# Mutating a nanobody against a MEKHLA domain-containing protein

The target is a MEKHLA domain-containing protein from unclassified Nitrosomonadales.

Target sequence: MTKKTLPLVDEGSLVEAFDACAYPIASHDARSLFNYANPAALSLFKTRLDDMVGVHSSASAPDFAQQDRERLLAEVTQYGYSENYQGIRTAFDGTLFQIHNATVWNIIDESGHYHGQAVVILEHTYL

Starting nanobody (numbered sequentially, not by an antibody scheme): EVQLVESGGGVVQPGGSLRLSCVASRIKVREHAMAWYRQTPGNQRDWLATILKSGRTAYADSVKGRFTVSRDNAKNTVYLQMNSLRPEDTALYYCRDLNNDYWGQGTLVTVSS

All structures and binding effects described here are computed predictions, and none has been measured.

## 1. N99D

The first mutant carries N99D in the binder's CDR3, and it ranks worse than the starting design. N99 rests against target G54 and hydrogen-bonds to its backbone. Aspartate sits against target G54 and V55 but makes no such bond, probably because a carboxylate cannot donate one as an amide can. Binder K53 also loses its hydrogen bond to the backbone of target D50. The starting design remains the current lead.

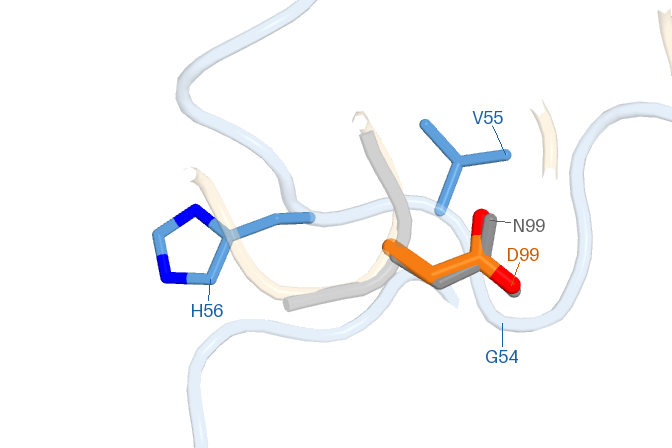
N99D, with the old side chain in gray, the new one in orange, and target G54, V55 and H56 in blue. In every panel, a dashed line is a polar contact in that particular model; the discussion ignores those that don't recur across predictions.

## 2. Y59K and L98S

With Y59K in CDR2 and L98S in CDR3, predicted affinity falls sharply. Binder position 59 only grazes target D93, as either tyrosine or lysine. At 98, serine keeps the backbone-to-backbone hydrogen bond with target H56 but gives up leucine's nonpolar contact with target A59. The bond from binder D101 to target S58 goes too. L98S looks the likelier cause, though this pair cannot separate the two mutations.

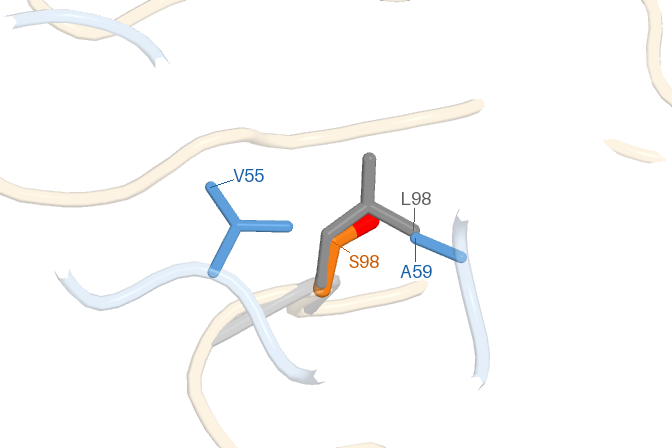
L98S beside target V55 and A59.

## 3. L98T

L98T, on its own, ranks far worse than the current lead. Leucine lies against target A59 and bonds through its backbone to target H56, whereas the threonine mutant cannot be placed reliably on the target. There are no new contacts to read, but a shorter, more polar side chain plausibly fails to fill leucine's space.

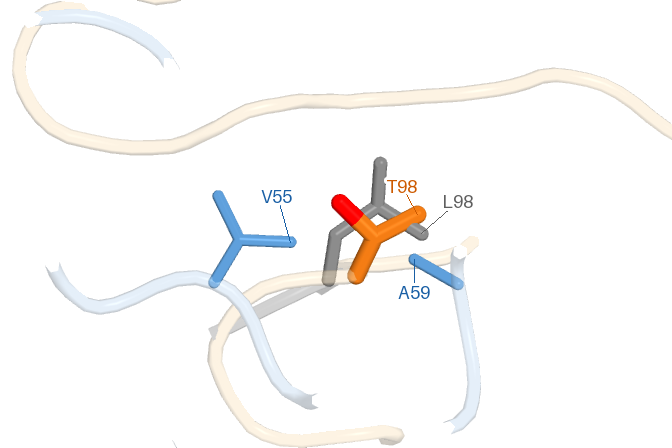
L98T with target V55 and A59.

## 4. R56P

Predicted affinity falls when CDR2 takes R56P. The arginine lies against target R48, a like charge, but also forms a salt bridge with target D51. Proline removes both interactions and hardly reaches D51. Elsewhere, binder K53 gains a salt bridge to target D50 and binder N99 meets target V55, while binder R45 fits less closely against target D63. The arginine may be worth more than the repulsion costs, or proline may strain the loop.

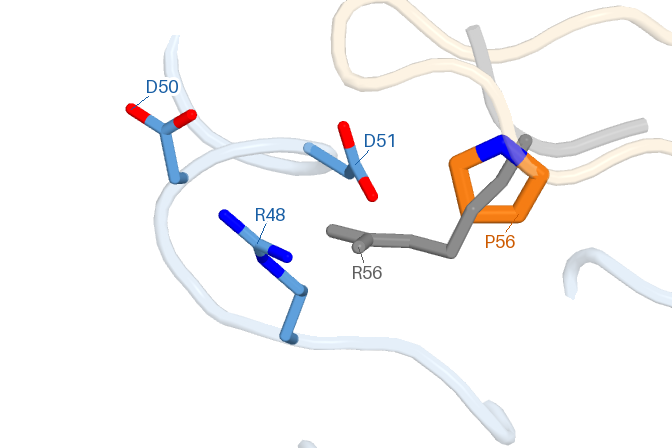
R56P near target R48, D50 and D51.

## 5. N99T and D101L

Two CDR3 mutations, N99T and D101L, leave predicted affinity about level. Threonine preserves the hydrogen bond to the backbone of target G54 and adds contact with target L33. Leucine at 101 stays against target H56 but cannot reproduce aspartate's bond to target S58. Binder K53 settles against target D51, while binder R45 loses its hold on target D63, salt bridge included. Gains and losses may cancel, and neither mutation is kept.

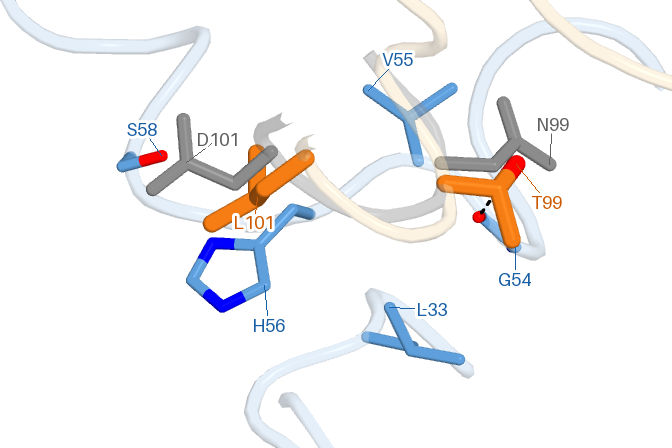
N99T and D101L among target L33, G54, V55, H56 and S58.

## 6. L52H and N99D

Pairing L52H in CDR2 with N99D gives a mutant that ranks far worse. L52 contacts target D51 and F92, but the more polar histidine retains only D51. D99 loses the hydrogen bond to target G54 and merely skims the nearby surface. Hydrogen bonds from binder K53 to the backbone of target D50, and from the backbone of binder S54 to target D51, also disappear. Since N99D alone costs less, histidine probably adds to the damage.

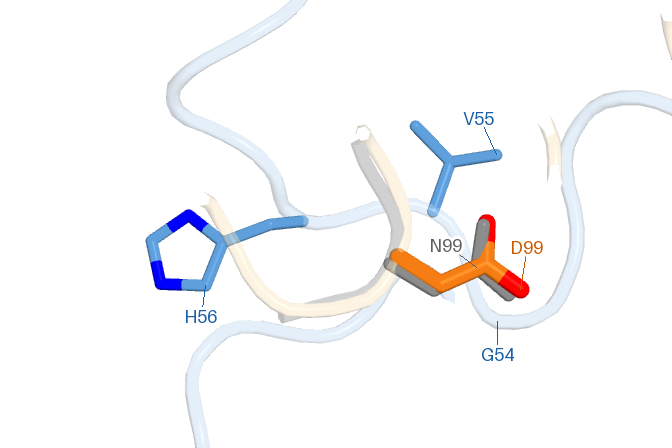
N99D from this pair, with target G54, V55 and H56.

## 7. L98I

L98I swaps leucine for its isomer, and predicted affinity falls steeply. No dependable bound structure emerges, so the fate of the contacts with target H56 and A59 is unknown. Isoleucine matches leucine in size and is similarly hydrophobic, but it branches closer to the backbone. That suggests shape matters here, and being greasy is not enough.

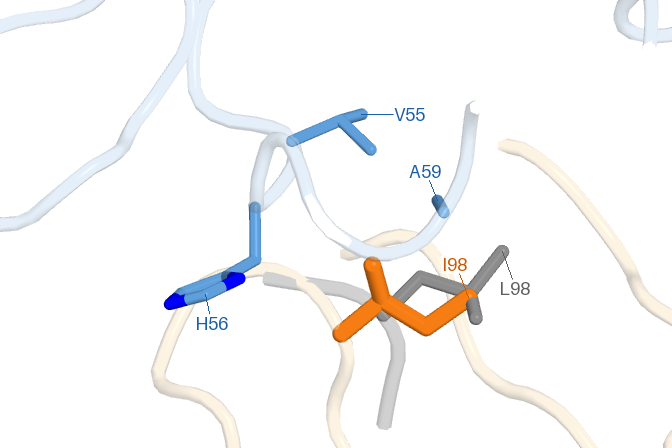
L98I alongside target V55, H56 and A59.

## 8. L52F

With L52F in CDR2, predicted affinity rises. Phenylalanine touches the same target residues as leucine, D51 and F92, while binder K53 loses its bond to the backbone of target D50. The contacts alone therefore do not explain the gain. A reasonable inference is that a broad, nonpolar ring covers this patch more fully and suits the aromatic F92. This mutant becomes the current lead.

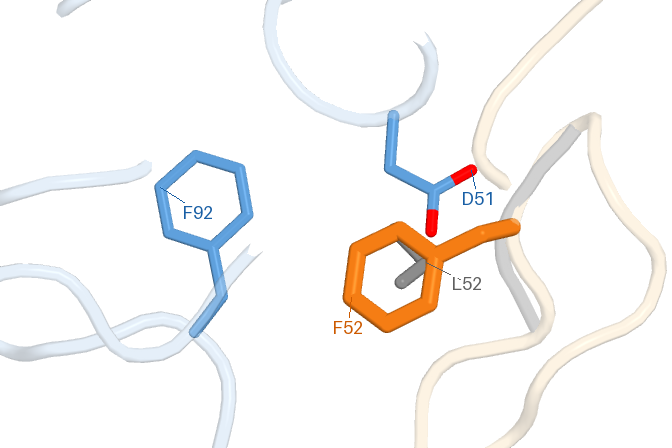
L52F next to target D51 and F92.

## 9. N99W

Added to the L52F background, N99W ranks far worse. Tryptophan contacts target L33 as well as G54, but asparagine's hydrogen bond to the G54 backbone is gone. The large, rigid indole may be too bulky for this spot. Touching an extra hydrophobic residue evidently does not guarantee a better prediction.

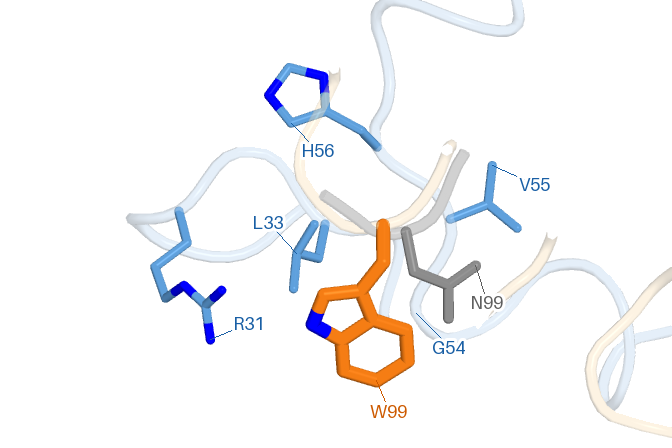
N99W with target R31, L33, G54, V55 and H56.

## 10. S54L

S54L in CDR2 ranks about the same as the current lead. Serine's hydroxyl hydrogen-bonds to target D51, and leucine trades that bond for contact with neighbouring D50. The exchange appears roughly even, and serine stays.

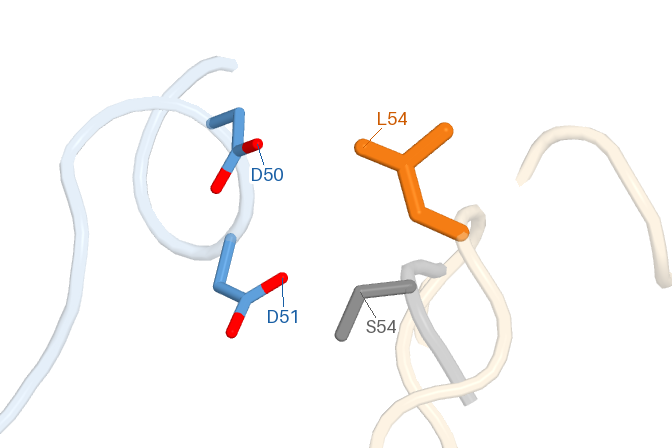
S54L beside target D50 and D51.

## 11. S54Q

Glutamine at the same position, S54Q, leaves predicted affinity essentially unchanged. It too drops the bond to target D51 and leans on target D50. A polar and a nonpolar side chain give the same result, which suggests this position has room and is fairly tolerant. The mutation is not carried forward.

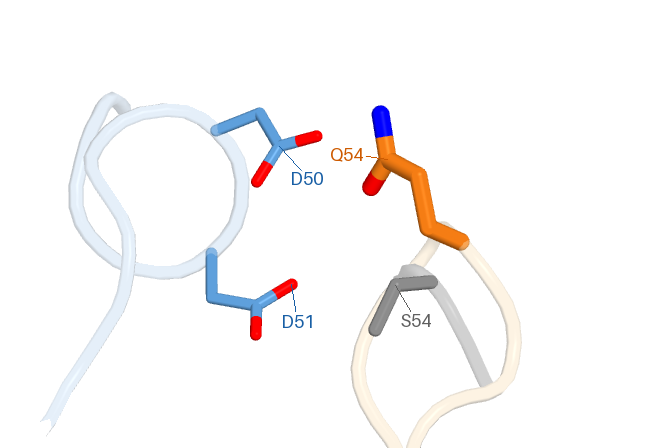
S54Q with target D50 and D51.

## 12. L98R

A large fall in predicted affinity follows L98R. The current lead has leucine against target A59 and its backbone bonded to target H56, but the mutant's binding geometry is too uncertain to compare. A long, charged side chain is presumably a poor partner for alanine's methyl group.

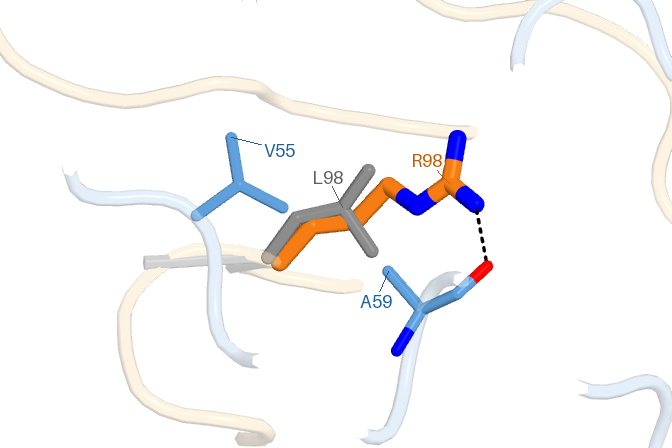
L98R near target V55 and A59.

## 13. K53N and D101S

The mutant combining K53N in CDR2 with D101S in CDR3 ranks level with the current lead. K53 is only marginally in contact with target D50 and D51, and asparagine just brushes D50. Serine at 101 largely withdraws from target H56 and loses the bond to target S58, while binder L98 loosens from target A59. The contacts do not explain why these losses cost so little. Neither mutation is kept.

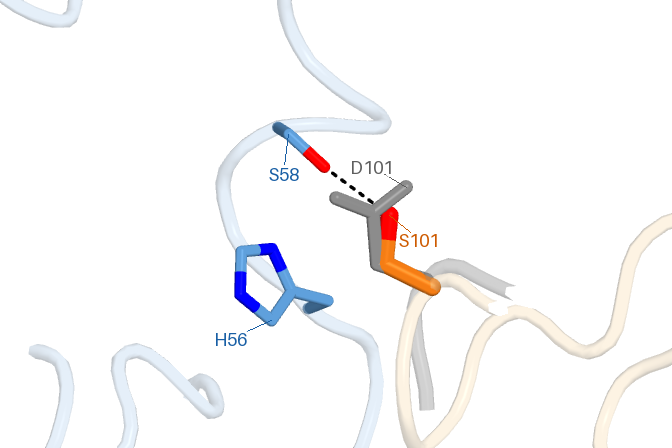
D101S beside target H56 and S58.

## 14. N99D and D101N

N99D with D101N makes no appreciable difference to predicted affinity. D99 stays against target G54 without the hydrogen bond, and N101 keeps both the contact with target H56 and the bond to target S58. Binder K53 gains a bond to the backbone of target V53.

N99D alone ranks worse on the starting design, so context seems to matter. This pair leaves the loop's net charge unchanged, which may help, though the background now also contains F52. The current lead stands.

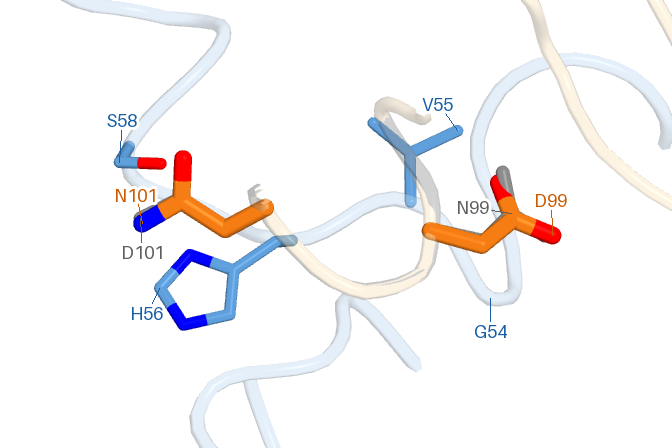
N99D and D101N with target G54, V55, H56 and S58.

## 15. S54T and N99L

S54T in CDR2 together with N99L in CDR3 ranks better than the current lead. Threonine keeps the hydrogen bond to target D51 and adds contact with D50, whereas leucine and glutamine at 54 trade one for the other. L99 gives up target G54 and lies against target L33, a natural hydrophobic pairing with less bulk than tryptophan brings.

In addition, binder L98 now reaches target V55, and binder K53 bonds to the backbone of target V53. Neither mutation is tested alone, so the credit belongs to the pair. Both join L52F in the current lead.

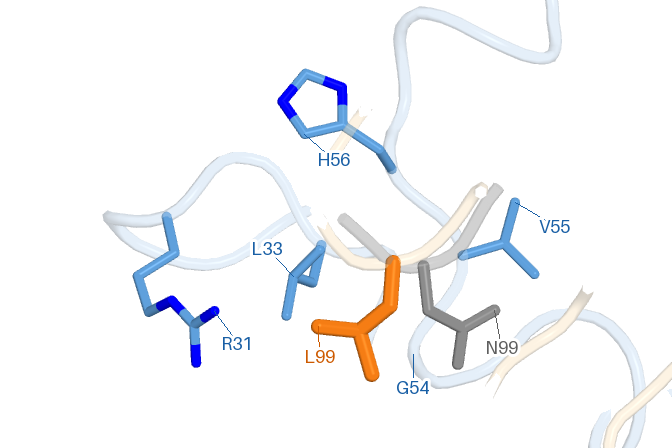
N99L among target R31, L33, G54, V55 and H56.

## 16. F52N

Predicted affinity falls a long way with F52N. Phenylalanine covers target D51 and F92, and with asparagine in its place the nanobody has no trustworthy modelled position. Losing a large nonpolar surface next to F92 is the likely reason, in keeping with the histidine-containing mutant.

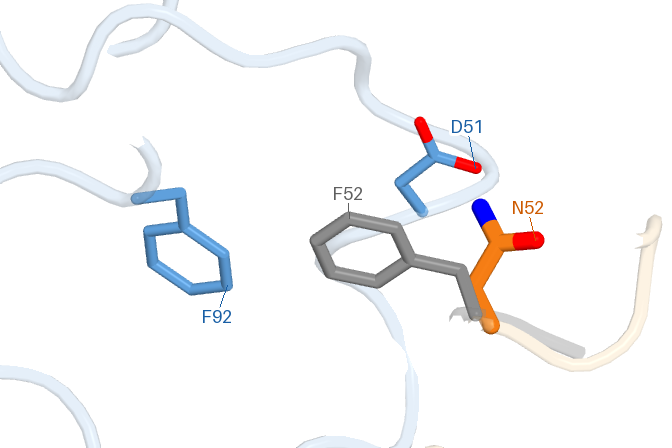
F52N laid onto the earlier design's pose, with target D51 and F92.

## 17. L98K

The L98K mutant ranks far worse than the current lead. Leucine at this stage nestles against both target V55 and A59, with its backbone bonded to target H56. The lysine complex is too uncertain to interpret. As with arginine, a flexible chain ending in a charge seems a poor match for these nonpolar neighbours.

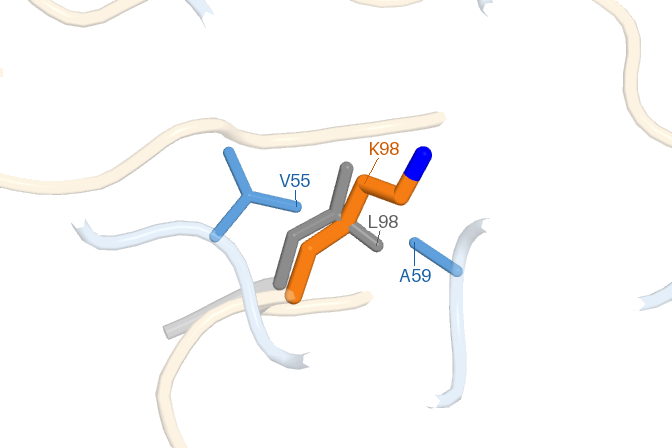
L98K superimposed on the earlier design's pose, with target V55 and A59.

## 18. F52A and D101L

When F52A and D101L are made together, predicted affinity falls heavily. Alanine removes the ring that meets target D51 and F92, and leucine removes the group that bonds to target S58. No reliable complex shows what replaces them. D101L is tolerated alongside N99T in mutant 5, so suspicion rests mainly on F52A, although it is not isolated here.

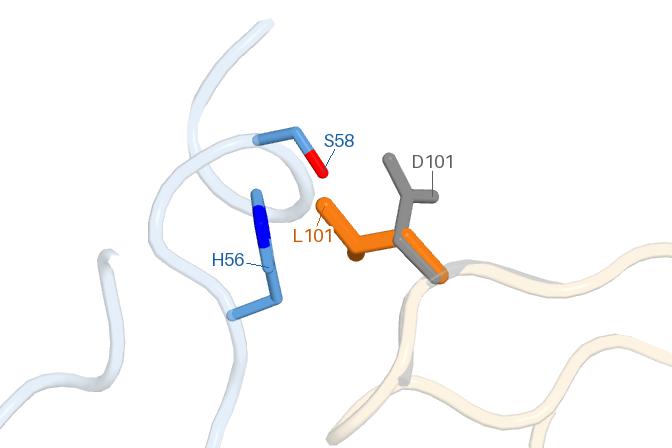
D101L laid onto the earlier design's pose, with target H56 and S58.

## The best design and what the target favors

The best design overall is mutant 15, which carries L52F, S54T and N99L. It ranks better than the starting nanobody, and its interface is predicted with confidence.

Final sequence: EVQLVESGGGVVQPGGSLRLSCVASRIKVREHAMAWYRQTPGNQRDWLATIFKTGRTAYADSVKGRFTVSRDNAKNTVYLQMNSLRPEDTALYYCRDLLNDYWGQGTLVTVSS

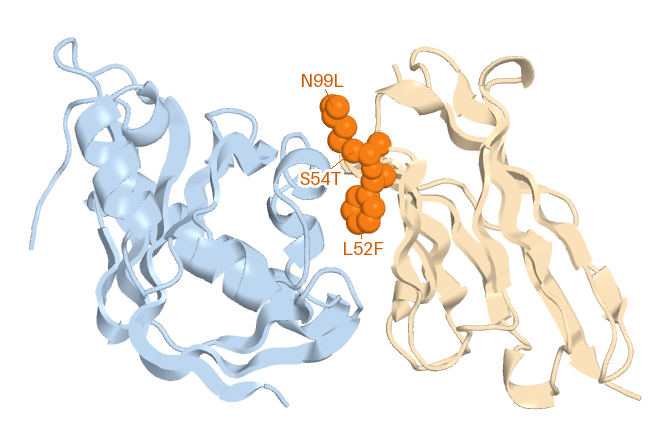
The whole final complex, with the target in pale blue, the binder in pale orange and the side chains that differ from the start as orange spheres.

The predictions favor two hydrophobic anchors on the binder. One is leucine at 98, against target V55 and A59, with its backbone bonded to target H56. Every mutant that replaces it ranks far worse, even with isoleucine. The other is a large nonpolar residue at 52, against target D51 and F92, where phenylalanine ranks above leucine.

Around target D50 and D51, the favored arrangement is threonine at binder position 54 and arginine at 56, which forms salt bridges with both aspartates in the final model. At binder position 99, leucine facing target L33 is favored, at least in company with T54. Binder positions 53, 54 and 101 appear more forgiving, although 53 and 101 are changed only in double mutants.

The framework contributes too, with binder Q44 against target D63 and F64, binder R45 salt-bridged to D63, and binder W47 against target D93 and G94. In CDR3, R96 bonds to target S58. None of these binder residues is mutated, so their importance is untested.

The predictions argue against small or polar residues at binder position 52, proline at 56, tryptophan or a lone change to aspartate at 99, and polar, charged or beta-branched replacements for L98.